# A nanobody against a helical face of a DUF1801 protein

The nanobody covers a largely helical surface of a DUF1801 domain-containing protein from a Chloroflexota bacterium. Alanine, glycine, valine and leucine form a nonpolar patch there, bordered by serines, acidic side chains and a loop arginine. All structures and outcomes here are computed, and no binding has been measured.

Target sequence: MSDPVGEAVGDLAVELAEAIEGVASSLDPRPSRGSSDGATVWSIGGSPIASLFAASASFRVGPEIGAAARNTPDAAASPLGRDWVAFSPPRLDGHALDRLVAWFGAAYRRAR

Starting nanobody: EVQLVESGGGLVQAGGSLRLSCVASGITKPPVYMAWYRQPPGNERDWVATILDRLLVYADSVKGRFTVSRDNAKNTLYLQMNSLEPEDTATYYCWDRLLKIWGQGTLVTVSS

A model of the two together, with the target as the first chain:
């Protein structure tokens, strides 16, 4: 009852949020964190750059990077629009973390 | 100017333990996004574990046996390796994902 063997979606959502916030904490200016419609949203100057709903993260990387990123494992079109890529890995391994950090960084540089 | 130096490798019997250290020098802030990789003889580097701020993630092959920890006062990242198996034989590297720098590596040999 206390030690599940399989994955839990809630745990992954917490890990994704911690990973995004970890990258955010290393940036200056630091993206602000808020909530909207059940999602956690990171913003620069009031402009959203990342959004996390359940275990699906979206990054506002722009249409060119967004189009290229959709060919990457676990990446897809985002409901937030064509400027965004959605990323829903089944677990955070080293490769998934690298993609997350790269896309958050791209979204950050674009918004600055 | 920034350097990462691994130490603590050596020869150990299967079932034994080792603790690796990665000391960062030339930095102005503690590193936030670090990883351990290993390169078995004649093979490519494989991801072992990552620390991103407070988030720790491990490769399935080492989960439950290896633990990452950090001492920010000493700018040192640790890899505690328990229940070692011959398949863990490799040169172990620490890697700063944001600065994109590798250490020189430390050799771990696990004998049957």
């Amino acid at each position: 009852m206390s030690d599940p063997v399989g994955e839990a979606v809630g745990d992954l959502a917490v890990e994704l949020a911690e990973a995004i916030e970890g990258v955010a904490s290393s940036l200056d200016p630091r993206p602000s964190r808020g909530s909207s419609d059940g999602a956690t949203v990171w913003s620069i100057g009031g402009s959203p750059i990342a959004s996390l709903f359940a275990a699906s993260a979206s990054f506002r990387v722009g249409p060119e990077i967004g189009a290229a990123a959709r060919n990457t494992p676990d990446a897809a079109a985002s409901p937030l629009g064509r400027d965004w890529v959605a990323f829903s890995p089944p677990r955070l391994d080293g490769h998934a973390l690298d993609r997350l950090v790269a896309w958050f960084g791209a979204a950050y540089r674009r918004a600055r | 100017e920034v350097q990462l130096v691994e130490s603590g490798g050596g020869l150990v019997q299967a079932g034994g333990s080792l603790r690796l250290s990665c000391v960062a020098s030339g930095i102005t802030k503690p590193p936030v996004y670090m990883a351990w990789y290993r390169q078995p003889p004649g093979n490519e580097r494989d991801w072992v574990a990552t620390i991103l701020d407070r988030l720790l993630v491990y490769a399935d092959s080492v989960k439950g046996r290896f633990t990452v920890s950090r001492d920010n006062a000493k700018n040192t990242l640790y890899l505690q390796m328990n229940s070692l198996e011959p398949e863990d034989t490799a040169t172990y590297y620490c890697w700063d994902r944001l600065l994109k720098i590798w250490g020189q590596g430390t050799l771990v040999t696990v004998s049957s």

Numbering runs sequentially along each chain, without an antibody scheme. At the start, the binder's CDR2 covers target Ala19, Gly22, Val23, Leu92 and Leu97, while binder Asp60 and Arg97 form salt bridges with target Arg91 and Asp98, respectively. Each variant is made from and compared with the reference, the best design so far.

## CDR2 and its neighbours at the nonpolar patch

V57P replaces a binder valine that rests against target Leu92 and Leu97. The variant is predicted to engage the target less strongly than the starting design, which remains the reference. No reliable bound arrangement emerges. Proline restricts the backbone and lacks an amide hydrogen, so it may distort this end of CDR2.

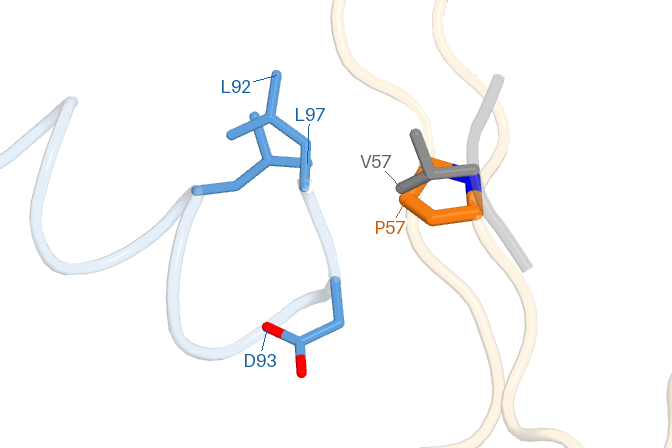
V57P beside target Leu92, Asp93 and Leu97, with the old side chain gray, the new one orange and target residues blue. In every panel, a dashed line is a polar contact in that particular model; a bond that most other predictions lack is treated as absent in the text.

Y33R and L52Y change binder Tyr33, which hydrogen-bonds to target Asp98 and touches Val101, and binder Leu52, which lies on target Ala19 and Val23. The pair is expected to weaken the complex and is dropped. Its placement is uncertain, but either a charge or a large polar ring could suit this nonpolar surface poorly.

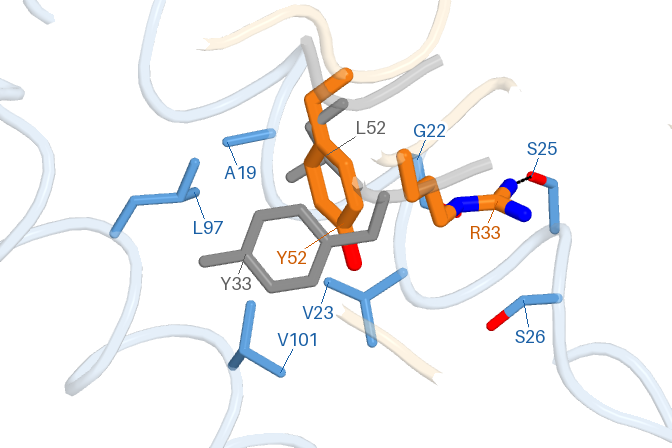
Y33R and L52Y with target Ala19, Gly22, Val23, Leu97 and Val101.

L52M and L55F alter two binder leucines, the first touching target Ala19 and Val23, the second Glu15 and Ala19. For this variant, the predicted strength of binding shrinks, and the reference stands. Without dependable contacts, the loss cannot be assigned to the flexible methionine or the larger phenylalanine.

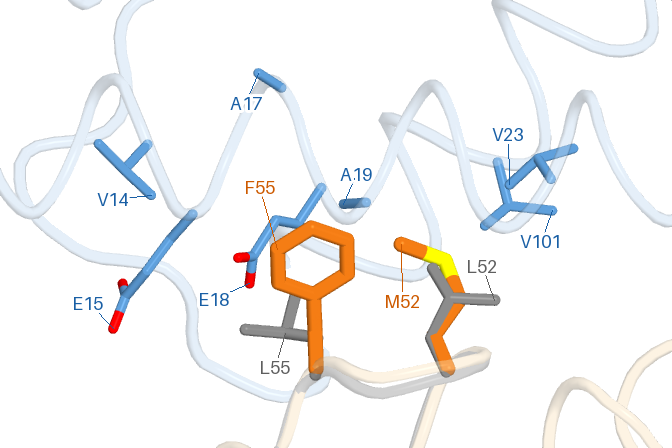
L52M and L55F laid onto the earlier design's pose, near target Glu15, Ala19 and Val23.

T50W puts the largest side chain where binder Thr50 meets target Leu97. The replacement probably leaves the modelled binder holding the target less tightly, and it is not kept. The binding geometry is unresolved; there may be too little room for an indole ring.

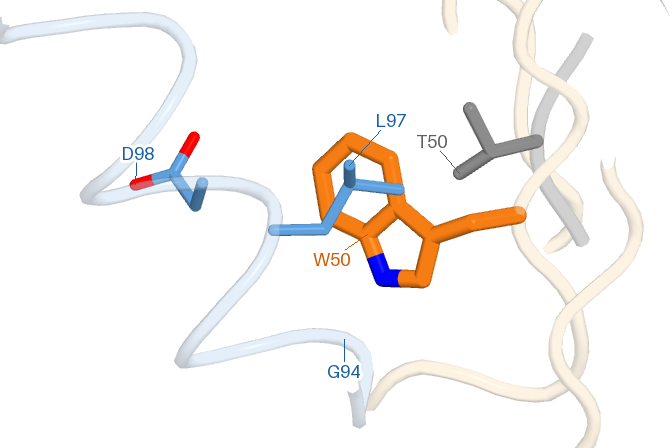
T50W with target Gly94, Leu97 and Asp98.

V32G removes a CDR1 side chain that grazes target Gly22, Ser25 and Ser26, while V57T introduces a hydroxyl where the binder meets target Leu92 and Leu97. The model suggests that the pair leaves affinity lower than before, so neither is retained. New contacts cannot be assigned, although both replacements reduce nonpolar surface and glycine may also loosen the loop.

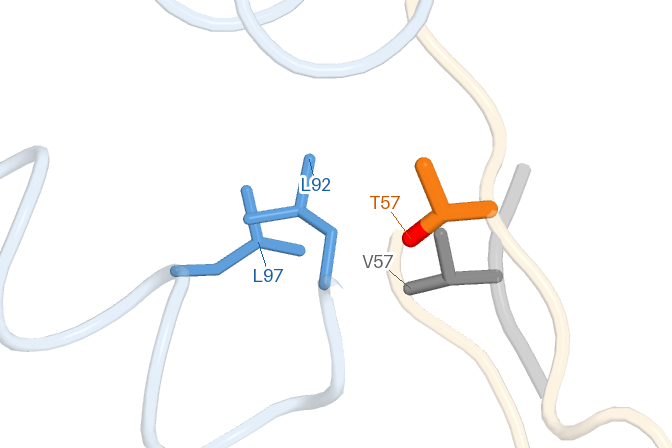
V57T with target Leu92 and Leu97.

V32T makes the same lightly engaged binder valine polar, and L52F places a ring where binder Leu52 touches target Ala19 and Val23. As far as predicted binding goes, the combination is detrimental and is set aside. The complex is poorly defined. Methionine, tyrosine and phenylalanine at position 52 have now each accompanied a loss, though always alongside another replacement.

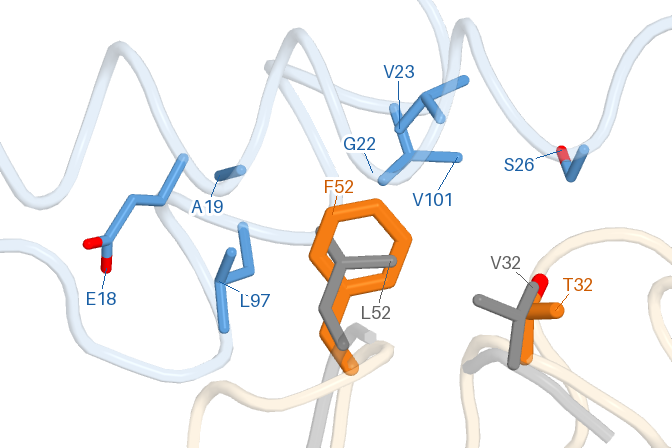
V32T and L52F near target Ala19, Gly22, Val23 and Ser26.

L55I reshapes the binder leucine lying on target Glu15 and Ala19, and L98F enlarges a CDR3 leucine that brushes target Ser26 and Val101. The variant is predicted to engage the target about as strongly as the reference, which stays in place. Its position on the target is too uncertain for contacts to explain the tie.

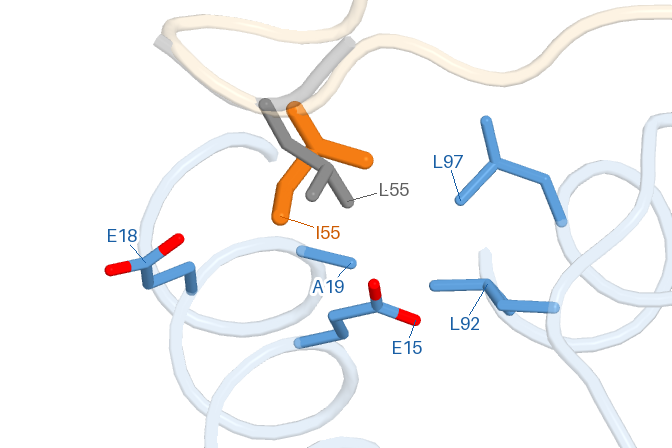
L55I with target Glu15, Glu18, Ala19, Leu92 and Leu97.

L52I moves the branch point of the binder side chain facing target Ala19 and Val23, while L56K adds a charge at a binder position with no consistent target contact. Together they are expected to strengthen the complex greatly, and the variant becomes the reference.

Binder Ile52 meets target Ala19, Gly22 and Leu97, whereas binder Lys56 finds no steady partner. In CDR1, Lys29 gains a hydrogen bond to the backbone of target Ser26, and binder Val32 settles against that serine. Binder Tyr33 loses its original hydrogen bond to target Asp98, and binder Asp53 eases away from target Gly22. Isoleucine branches close to the backbone and may fit the shallow surface at this glycine better, but this variant alone cannot separate the two replacements.

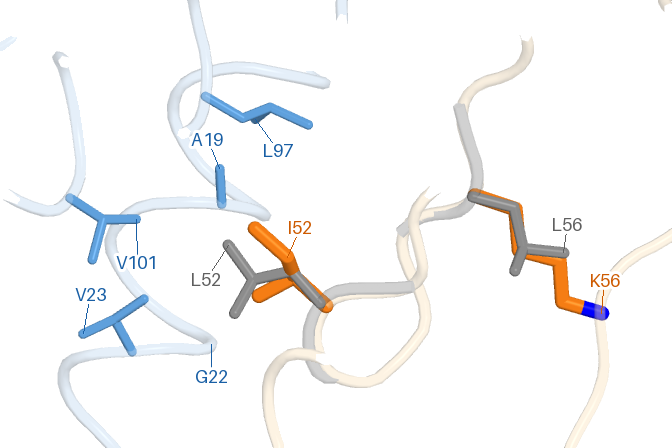
L52I and L56K with target Ala19, Gly22, Val23, Leu97 and Val101.

## The CDR2 tip and the CDR3 flank

L55F, now alone, enlarges the binder leucine that contacts target Glu15 and Ala19. For this variant, the computed strength of binding shrinks sharply, and leucine stays. No trustworthy arrangement of the complex is obtained, so it is only an inference that the ring is hard to accommodate among its present neighbours.

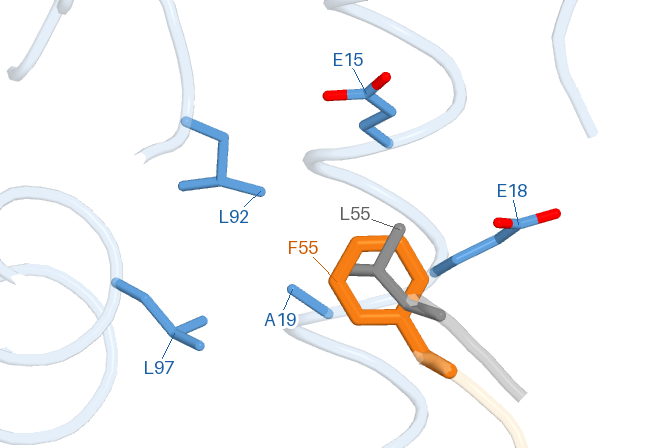
L55F near target Glu15, Glu18, Ala19, Leu92 and Leu97.

D53F and L98I change two marginal contacts: binder Asp53 skims target Gly22, and binder Leu98 skims target Ser26 and Val101. In the prediction, the pair leaves the binder holding the target far less tightly, and it is discarded. The new contacts are unclear. Losing aspartate, a residue well suited to turns, might disturb the CDR2 tip, but the CDR3 change could also contribute.

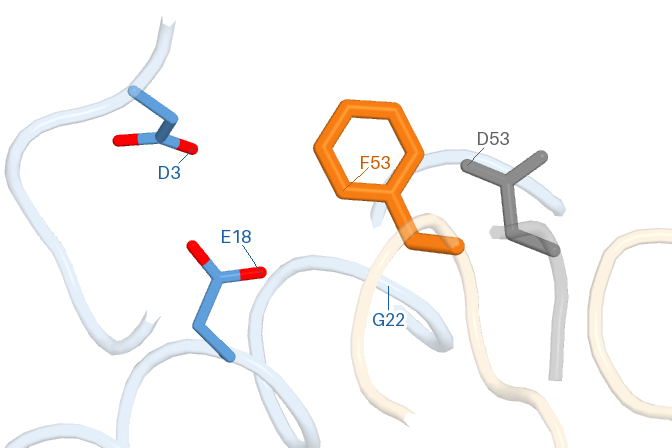
D53F with target Asp3, Glu18 and Gly22.

K100E reverses the charge of a binder CDR3 residue that has no lasting contact with the target. The model suggests that it leaves affinity higher than before, and it joins the reference. Binder Glu100 has no steady partner either, so contacts do not explain the gain. Longer-range electrostatics or an effect on CDR3 conformation is possible.

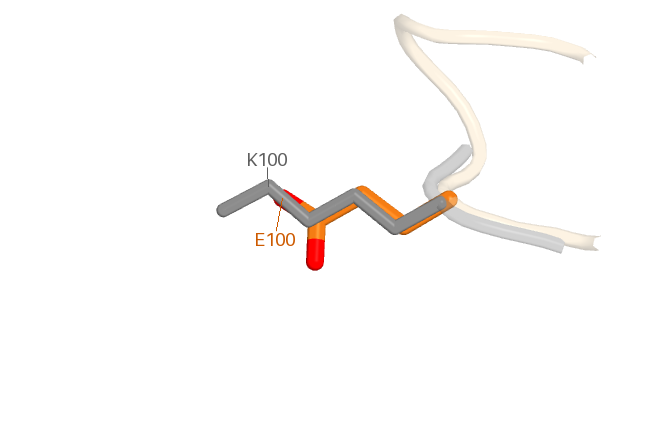
K100E, with no target residue close enough to be drawn.

## CDR2 beside target Glu15, Leu92 and Leu97

T50G removes the binder side chain that rests on target Leu97, and V57K lengthens a binder valine that by now only grazes target Leu92 and Leu97. As far as predicted binding goes, the pair is beneficial, and both replacements are carried forward.

Binder Lys57 forms a salt bridge with target Glu15 and lies against both leucines, while binder Gly50 makes no steady contact. Binder Ile52 trades target Ala19 and Leu97 for Val23 and Val101, and binder Val32 also reaches target Val23. Binder Tyr33 loses a hydrogen bond to the backbone of target Asp98. Lysine plausibly suits this site because its hydrocarbon stem covers the leucines while its charged tip reaches the acid. The contribution of glycine is not isolated.

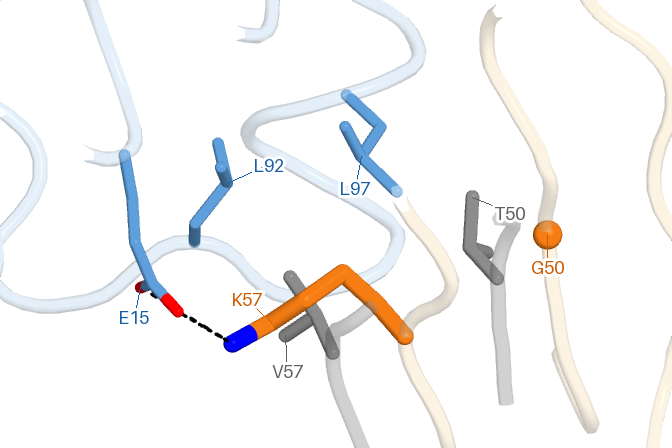
T50G and V57K with target Glu15, Leu92 and Leu97.

L55F and K57P replace binder Leu55, now resting on target Ala19, and the lysine that spans target Glu15, Leu92 and Leu97. The variant is predicted to engage the target far less strongly than the reference and is not adopted. Binder Phe55 touches all of these target residues, but binder Pro57 keeps only Leu97. Binder Ile52 and Leu98 lose target Val101, binder Arg97 loses target Ala102, and binder Lys63 approaches the like-charged target Arg91. The lost salt bridge and looser packing appear to outweigh anything the ring adds.

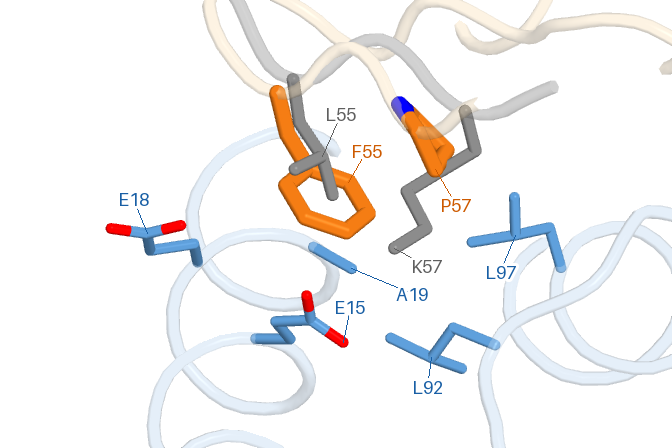
L55F and K57P near target Glu15, Ala19, Leu92 and Leu97.

L55F by itself changes the binder's contact with target Ala19 while leaving binder Lys57 in place. It is expected to leave the strength of the complex about unchanged, so the reference keeps leucine. The ring spreads across target Glu15, Glu18, Ala19 and Leu92, yet the wider contact brings no clear benefit. The same replacement carries a large predicted cost before K100E, T50G and V57K, which indicates that tolerance depends on the rest of the binder.

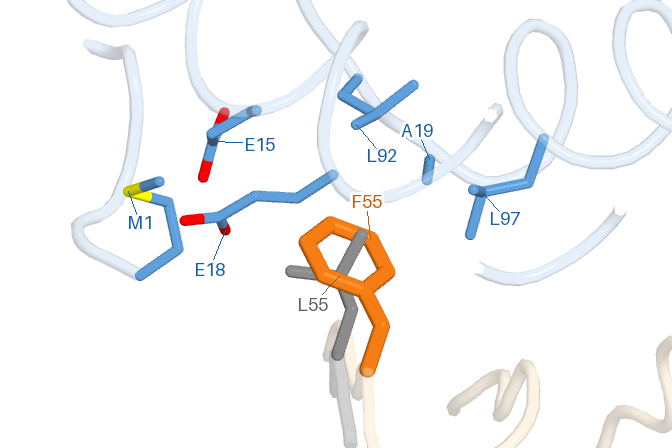
L55F with target Glu15, Glu18, Ala19 and Leu92.

## CDR2 across the two target helices

I52L restores the starting leucine where binder Ile52 contacts target Gly22, Val23 and Val101. For this variant, the predicted strength of binding falls steeply, and isoleucine is retained. Leucine sits on target Ala19, Val23 and Leu97, and binder Trp47 loses its contact with target Asp93. Because the two side chains are isomers, shape is the likely cause. This isolated reversal also supports a role for Ile52 in the earlier gain alongside L56K.

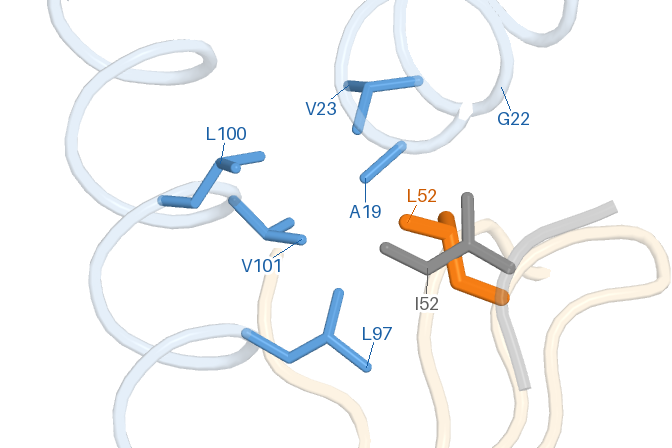
I52L with target Ala19, Gly22, Val23, Leu97 and Val101.

I52L and L55F combine that reversal at target Gly22, Val23 and Val101 with a ring in place of the binder leucine on target Ala19. The pair probably leaves the modelled binder attached much less tightly, and the reference holds. Binder Leu52 touches target Ala19 and Val23, and binder Phe55 touches target Glu15, Ala19 and Leu92. Given the two single variants, the loss most likely comes from position 52, with no rescue by the ring.

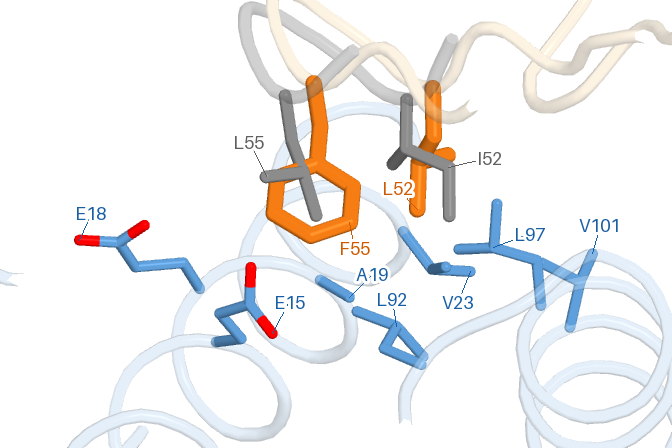
I52L and L55F near target Glu15, Ala19, Val23, Leu92 and Val101.

K57P alone replaces the binder lysine that pairs with target Glu15 and covers Leu92 and Leu97. The model suggests that it leaves affinity far lower than before, so lysine stays. Proline touches only target Leu97, binder Ile52 loses target Val23 and Val101, and binder Lys63 again nears target Arg91. This replacement is enough to account for the loss seen when it is paired with L55F. Since proline also fares worse than valine here, backbone distortion may add to the cost of the missing salt bridge.

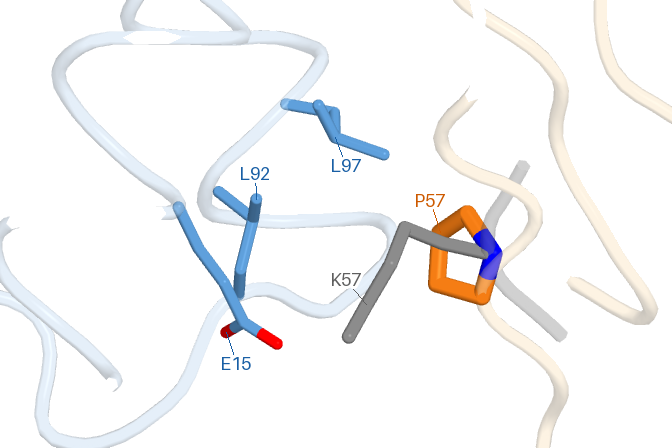
K57P with target Glu15, Leu92 and Leu97.

## The whole interface

The best design carries T50G, L52I, L56K, V57K and K100E. It is predicted to bind far better than the starting nanobody, and its interface is modelled with confidence.

Final nanobody: EVQLVESGGGLVQAGGSLRLSCVASGITKPPVYMAWYRQPPGNERDWVAGIIDRLKKYADSVKGRFTVSRDNAKNTLYLQMNSLEPEDTATYYCWDRLLEIWGQGTLVTVSS

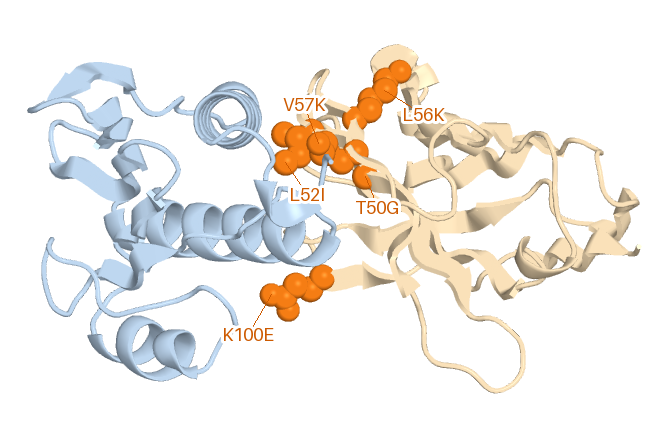
The final complex, with the target pale blue, the binder pale orange and side chains that differ from the start as orange spheres.

The predictions favor closely fitted nonpolar side chains on the central patch, with complementary charges around it. Binder position 52 prefers isoleucine against target Gly22, Val23 and Val101. Position 57 is best served, among the residues tried, by lysine, which covers target Leu92 and Leu97 and pairs with Glu15. Leucine suffices at binder position 55. Glutamate is favored over lysine at position 100 without a steady contact, while Gly50 and Lys56 are supported only as members of pairs.

The predicted interface also rests on unchanged binder residues. Val32 lies on target Val23 and Ser26, the Tyr33 ring on target Leu97 and Val101, the Trp47 ring on target Asp93 and Gly94, and Leu98 on target Val101. Binder Asp60 pairs with target Arg91. Binder Trp95 and Arg97 hold target Asp98 through a hydrogen bond and a salt bridge, although that arginine also sits near the like-charged target Arg99.

The predictions disfavor proline at binder position 57, tryptophan at 50 and leucine at 52. Methionine or aromatic rings at 52, glycine or threonine at 32, arginine at 33 and phenylalanine at 53 are suspect on the weaker evidence of paired replacements. Phenylalanine at 55 is neutral at best, so on this surface the predictions reward side-chain shape and well-placed charge over added bulk.